The target is a DUF1653 domain-containing protein from Adhaeribacter.

Target sequence: MTLYNFNKGSHQERTILIGQHGTFLADRPGNQYRVCLYHMGEFYAEAYYQVKNNRLELVRGFKNQEFLEPYLDKIILPDIC

Starting minibinder sequence: SKEEKRILKILYLYFKAINKNLGEKDFKSQLKKFFKKSEEEREKIFKKLFKNISPEYIEKVLKKAFKKLNQ

Predicted starting complex, target first:
């Protein structure tokens, strides 16, 4: 499954695909959202849940590693660099 | 450096993505497995994970990190 085909899908289709293919990697807090990051094989996906009611409001895919930056601060590695 | 940590953290996420049972064992063992791949296979993965960083530099960072883990 490609990023192009994933982003062409409806909200419901993308939500189902995350359940079927996604591997949870991390989450990050937002002011109004909890954002969950998934690996989808050839790309990443984010699911945005409203903090108020835990409703899934947005699902989007991306390939660029720059969008991983908000998740990296929580990762603790051994003192290896 | 901060850039070296970023590279290693992105690689950690890659290992986590391809190994659903990534437990306490752990970045070192995944690096060891990764270095058993051919240089060509590793370069392919670096190009997929990193757009604007040379594969040669990424390799250098990983080798430095692996050496330190074996001390």
């Amino acid at each position: 499954m490609t990023l192009y085909n994933f982003n062409k899908g409806s909200h419901q289709e993308r939500t189902i695909l995350i359940g079927q293919h996604g591997t949870f990697l991390a989450d990050r807090p937002g002011n109004q959202y909890r954002v969950c990051l998934y690996h989808m094989g050839e790309f990443y996906a984010e699911a945005y849940y409203q903090v108020k009611n835990n409703r899934l409001e947005l699902v989007r895919g991306f390939k660029n590693q720059e969008f991983l930056e908000p998740y990296l601060d929580k990762i603790i590695l051994p003192d290896i660099c | 450096s901060k850039e070296e940590k970023r590279i290693l953290k992105i690689l950690y996420l890659y290992f986590k993505a391809i190994n659903k049972n990534l437990g306490e064992k752990d970045f070192k063992s995944q690096l060891k497995k990764f270095f058993k791949k051919s240089e060509e296979e590793r370069e392919k993965i670096f190009k997929k994970l990193f757009k604007n960083i040379s594969p040669e530099y990424i390799e250098k960072v990983l080798k430095k990190a692996f050496k330190k883990l074996n001390q």

All structures and binding effects described here are computed, not measured.

## Design 1: K48Q

What does the swap K48Q do in the binder's third helix?

Prediction: Computed binding stays about level. K48 forms a salt bridge with target E42, whereas the neutral glutamine hydrogen-bonds to the backbone of target G41. One polar contact may make up for the other. The starting sequence remains the template, the best design so far, on which each new swap is made.

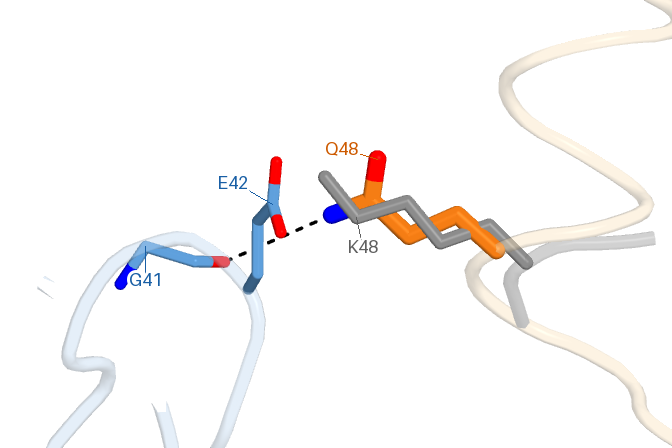
K48Q beside target G41 and E42, with the old side chain gray, the new one orange and target residues blue. Throughout, dashed lines are the polar contacts of just the one model drawn; the text counts only contacts that most of the models share.

## Design 2: K64N

Does K64N, in the fourth helix, make a difference?

Prediction: Binding is predicted to be much the same. The lysine only grazes target I80 and the asparagine makes no lasting contact, so little seems to be at stake. The template keeps K64.

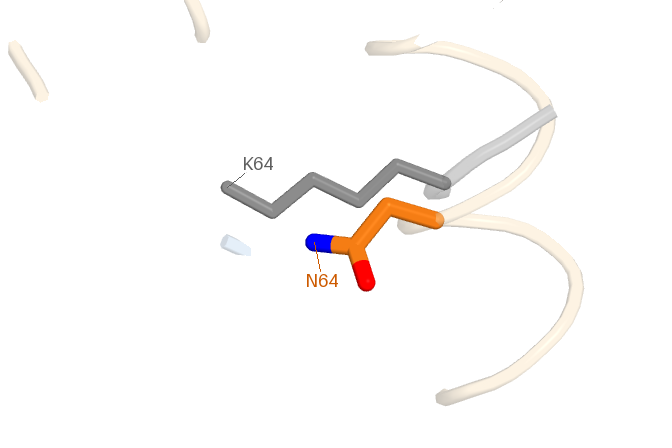
K64N, with no target residue near enough to draw.

## Design 3: K51N

How does the same exchange fare in a binder loop, as K51N?

Prediction: Computed binding hardly moves, and the swap is left behind. Both residues merely brush target Q65. Binder E24 gains contact with target I76, without evident benefit.

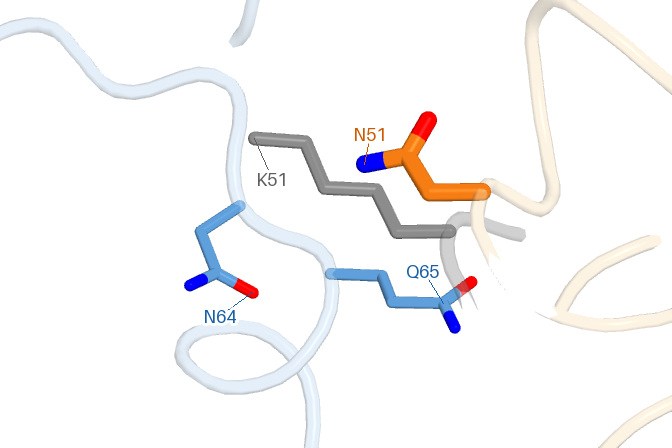
K51N near target N64 and Q65.

## Design 4: L49G

What happens when L49G removes a side chain from the third helix?

Prediction: No real change in binding is expected. L49 hydrogen-bonds to target Q65 through its backbone. Glycine scarcely reaches Q65, but the backbone of binder K51 takes up the bond, which may compensate. L49 stays.

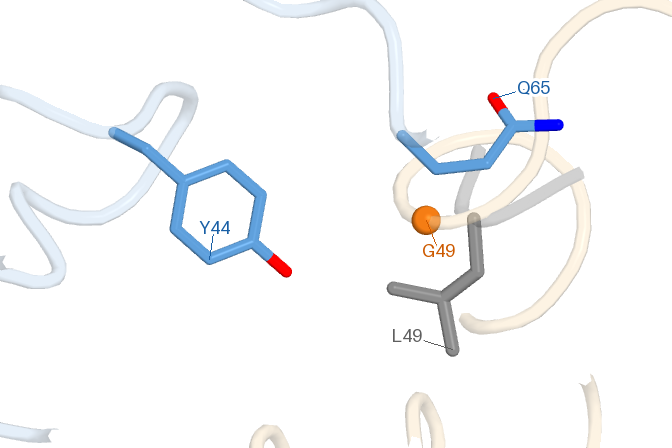
L49G near target Y44 and Q65.

## Design 5: K9E

What follows from reversing a charge in the first helix with K9E?

Prediction: The swap is predicted to weaken binding and is dropped. K9 lies against target L72, I75 and L77 and hydrogen-bonds to the backbone of L72 and I75. Glutamate keeps the packing but loses the bonds, probably because a carboxylate cannot donate to backbone carbonyls.

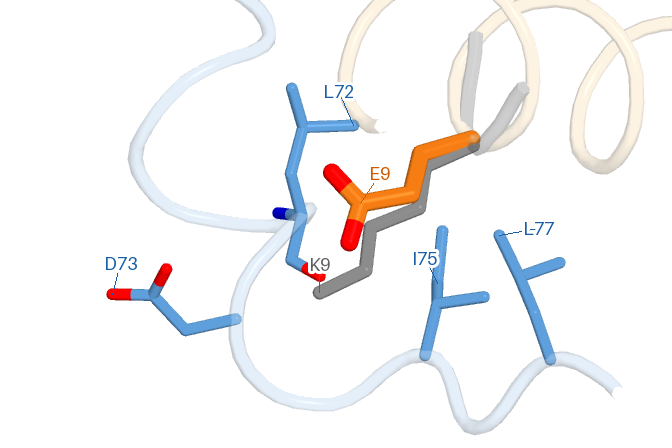
K9E among target L72, D73, I75 and L77.

## Design 6: Y14E

How does the first helix respond to Y14E?

Prediction: Computed binding goes up. The tyrosine has no steady partner on the target, while glutamate hydrogen-bonds to target H39 and Y44 and rests against Y44. Both target side chains can donate to a carboxylate, which plausibly explains the gain. Nearby, binder L13 shifts from target I75 to L25. This design becomes the template.

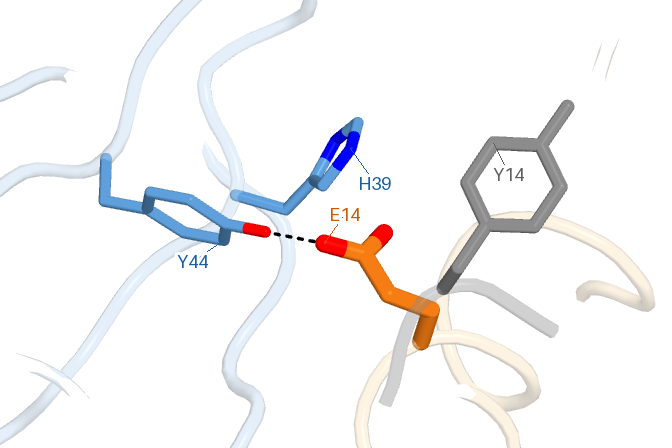
Y14E with target H39 and Y44.

## Design 7: L13A

What is the effect of shortening the neighboring residue with L13A?

Prediction: Computed binding falls sharply, so L13 stays. Alanine still touches target L25, as leucine does, but binder I10 loses target L72 and binder E14 loses its bond to target Y44. A methyl group likely fills too little of this hydrophobic patch to keep the helix seated.

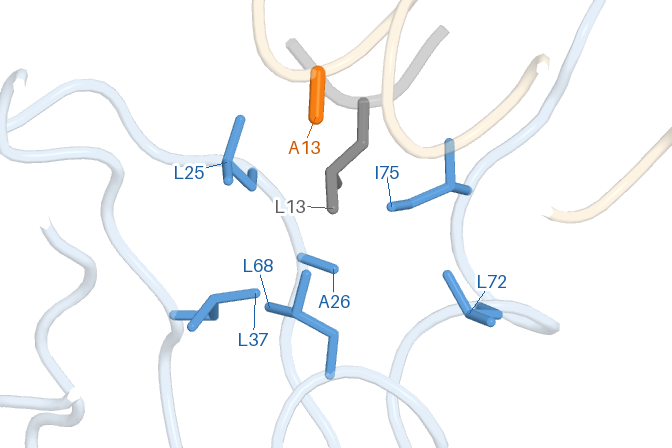
L13A among target L25, L37, L68, L72 and I75.

## Design 8: K68H

What does K68H do in the fourth helix?

Prediction: It is predicted to impair binding and is not kept. Lysine and histidine both lean on target I80, so the contacts leave the loss unexplained. The lysine's charge may matter near acidic target D79, although the salt bridge they form in the starting design is not seen in this template.

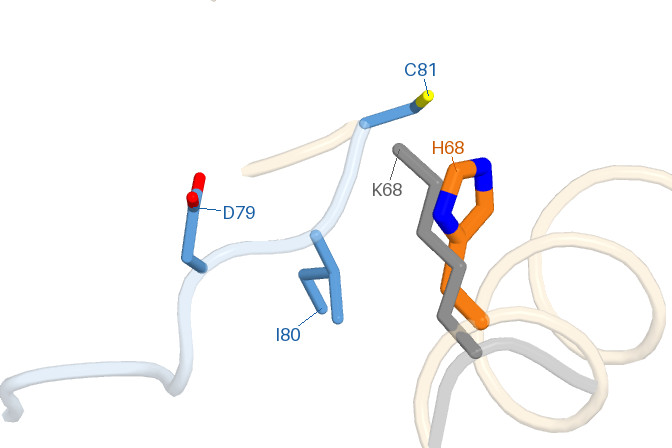
K68H near target D79, I80 and C81.

## Design 9: R6Y

How does an aromatic ring fare in the first helix, with R6Y?

Prediction: Computed binding goes down. R6 forms a salt bridge with target E69, while tyrosine hydrogen-bonds to target Q65 and lies against L72. These new contacts apparently do not repay the lost charge pair, and the template keeps R6.

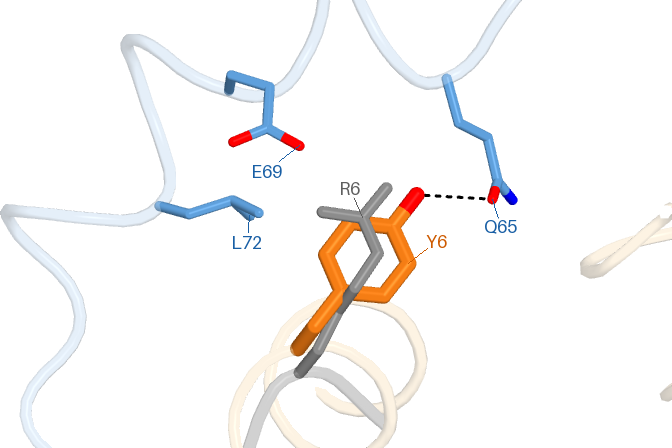
R6Y with target Q65, E69 and L72.

## Design 10: L13F

What if L13F puts a larger side chain at position 13?

Prediction: Modelled binding is about unchanged. Phenylalanine keeps leucine's contact with target L25 and also reaches L37, Y71, L72 and I75. However, binder E14 no longer packs against target Y44, nor binder A17 against target T23. Taken with L13A, this suggests that the site needs hydrophobic bulk but that leucine supplies enough. L13 stays.

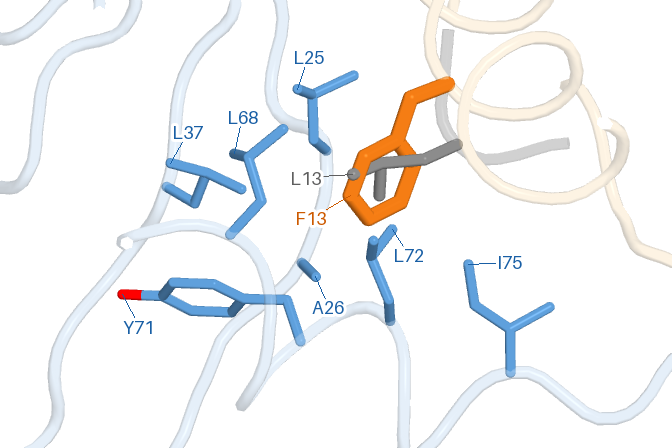
L13F among target L25, L37, Y71, L72 and I75.

## Design 11: A65I

How does A65I play out in the fourth helix?

Prediction: Binding is predicted to weaken, and the swap is discarded. Isoleucine touches target I80, as alanine does, but binder K5 and L8 lose target C81. The branched side chain may crowd the target's C-terminal tail out of position.

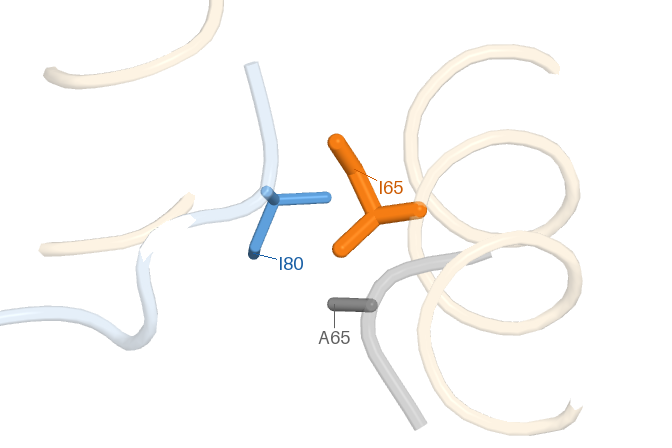
A65I beside target I80.

## Design 12: K68F

What does phenylalanine do at position 68, in K68F?

Prediction: This swap is predicted to impair binding, so K68 remains. The ring adds target D79 to the existing I80 contact, while binder L8 loses target C81 and binder F27 loses I80. With histidine also unfavorable, a flexible, positive side chain seems to suit this spot better than a ring.

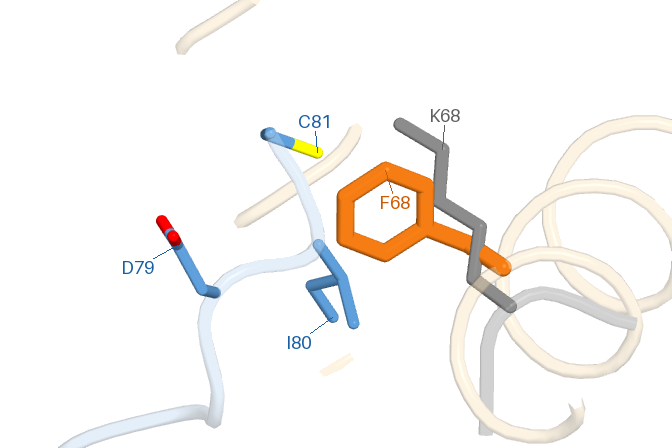
K68F near target D79, I80 and C81.

## Design 13: E14D

Does side-chain length matter in E14D?

Prediction: Computed binding drops. Glutamate hydrogen-bonds to target H39 and Y44, whereas aspartate only skims H39. The charge is the same, so the shorter reach is the likely cause. E14 is retained.

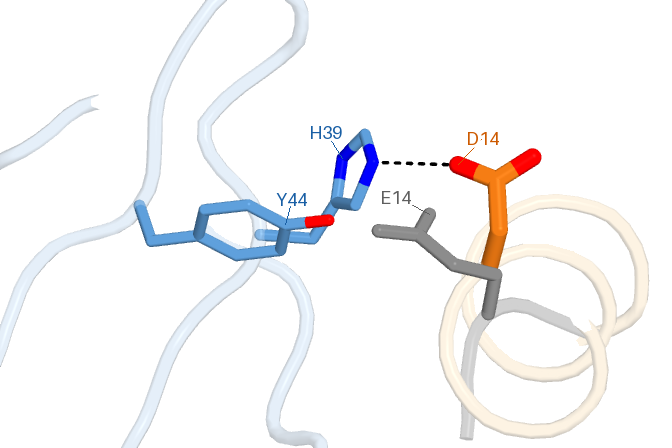
E14D with target H39 and Y44.

## Design 14: K9R

What comes of exchanging one basic residue for another in K9R?

Prediction: Arginine is predicted to weaken binding and is not adopted. Like lysine, it hydrogen-bonds to the backbone of target L72 and I75 and lies against L72, I75 and L77. The contacts do not account for the decline, but together with K9E it suggests a preference for lysine itself.

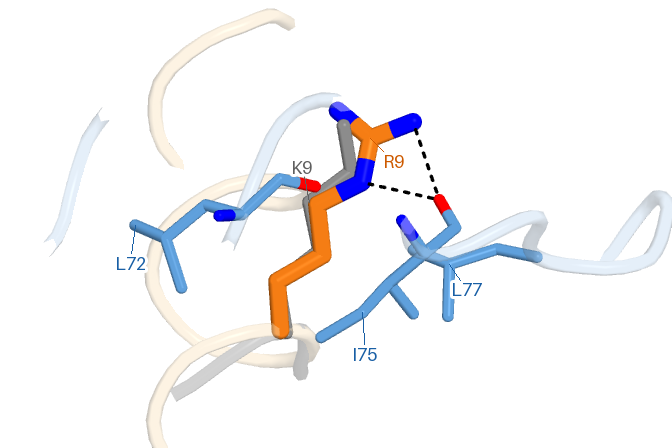
K9R with target L72, I75 and L77.

## Design 15: E24P

What does the swap E24P do in the second helix?

Prediction: It is predicted to improve binding. Glutamate has no steady target contact, whereas proline settles against target L77. Binder Y12 also gains L77 and binder L13 regains target I75, though binder L8 loses target L77 and C81. The nonpolar ring probably suits this hydrophobic stretch, and its rigidity may help. This design, carrying Y14E and E24P, becomes the template.

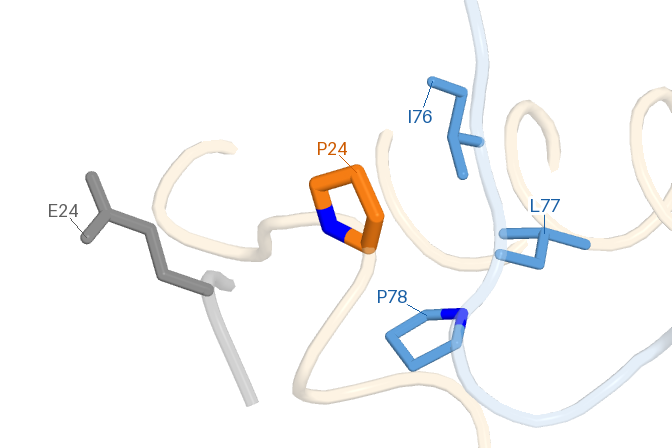
E24P near target I76, L77 and P78, with the old binder laid onto the new pose.

## Design 16: F50M

How does F50M, in the loop after the third helix, affect the design?

Prediction: Computed binding goes down steeply. Phenylalanine has no steady contact with the target and methionine only brushes target Q65, so the interface offers no explanation. F50 may instead support the binder's own fold, and it is kept.

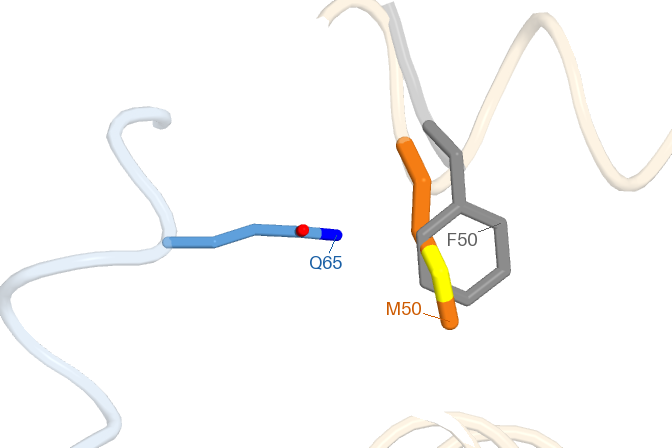
F50M near target Q65.

## Design 17: E39P

What does proline do in the third helix, with E39P?

Prediction: The swap is predicted to leave binding roughly as it is. Neither residue makes steady contact with the target. Binder L13 loses target L25 without evident cost, and the template is unchanged.

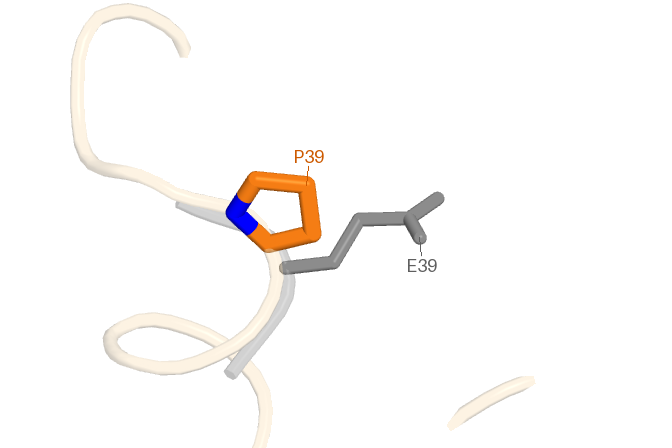
E39P, with no target residue close enough to show.

## Design 18: E14I

How does a hydrophobic residue fare at position 14, in E14I?

Prediction: Binding is predicted to weaken greatly, and E14 stays. Isoleucine cannot make glutamate's hydrogen bonds to target H39 and Y44 and hardly reaches Y44. Binder L13 also loses target L25, and binder L49 its bond to target Q65. Alongside tyrosine and aspartate, this points to a need for a well-placed acceptor with glutamate's reach.

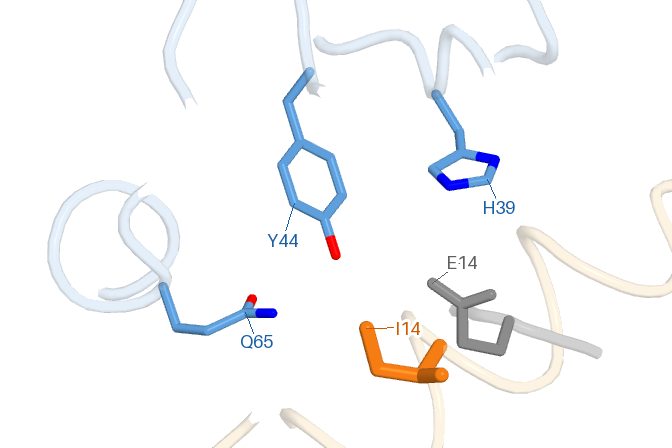
E14I near target H39, Y44 and Q65.

## Design 19: I10L

Does moving a side-chain branch matter in I10L, on the first helix?

Prediction: Computed binding declines, so the swap is dropped. Leucine keeps isoleucine's contact with target L72 and adds Q65, but binder E14 loses its bond to target Y44 and binder L13 moves from target L25 to L72. The altered shape may nudge the helix off its preferred seat.

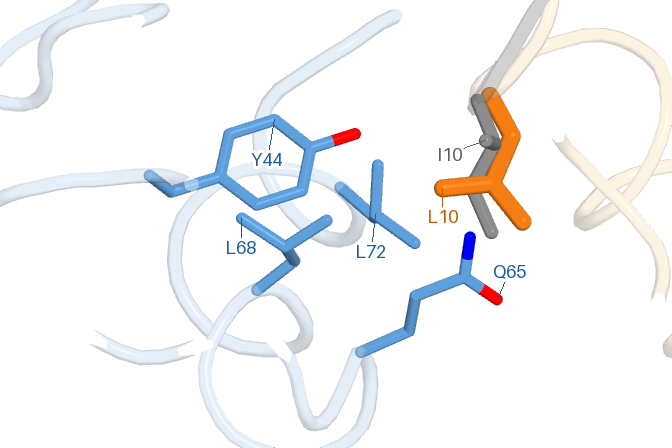
I10L among target Y44, Q65, L68 and L72.

## What the predictions favor

The best design overall is design 15, carrying Y14E and E24P. It is predicted to bind far better than the starting design, with a confidently modelled interface.

Final sequence: SKEEKRILKILYLEFKAINKNLGPKDFKSQLKKFFKKSEEEREKIFKKLFKNISPEYIEKVLKKAFKKLNQ

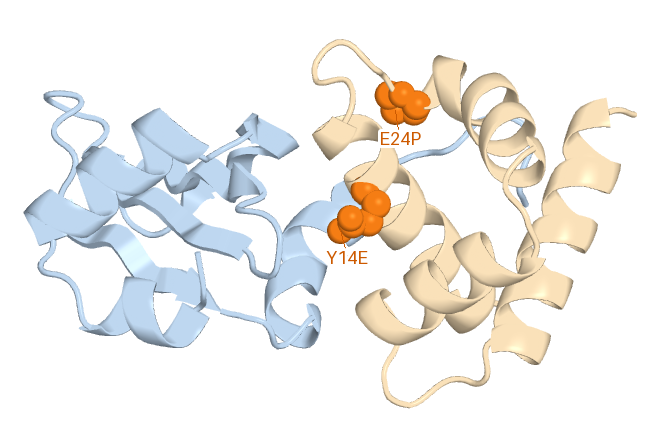
The final complex, with the target pale blue, the binder pale orange and the side chains that differ from the start as orange spheres.

The predictions favor a binder whose first helix covers target L25, L72, I75 and L77, with polar contacts at the edges. On that helix, they favor arginine at 6 for target E69, lysine at 9 for the backbone of target L72 and I75, and glutamate at 14 for target H39 and Y44. Between these, isoleucine suits position 10, and leucine or phenylalanine suits 13.

Along the target's tail, binder Y12, P24 and F27 cover L77, while binder L8, F27 and L69 meet I80. Proline is favored at 24, the small alanine at 65 and lysine at 68. Binder positions 39, 48, 49, 51 and 64 tolerate the swaps tried.

The predictions argue most strongly against shrinking binder L13 to alanine, replacing E14 with isoleucine, or exchanging F50 for methionine despite its lack of steady target contact. They also disfavor rings at 6 and 68, a charge reversal at 9 and extra bulk at 65. Even conservative swaps deserve caution on the first helix, where K9R, I10L and E14D are each predicted to weaken binding.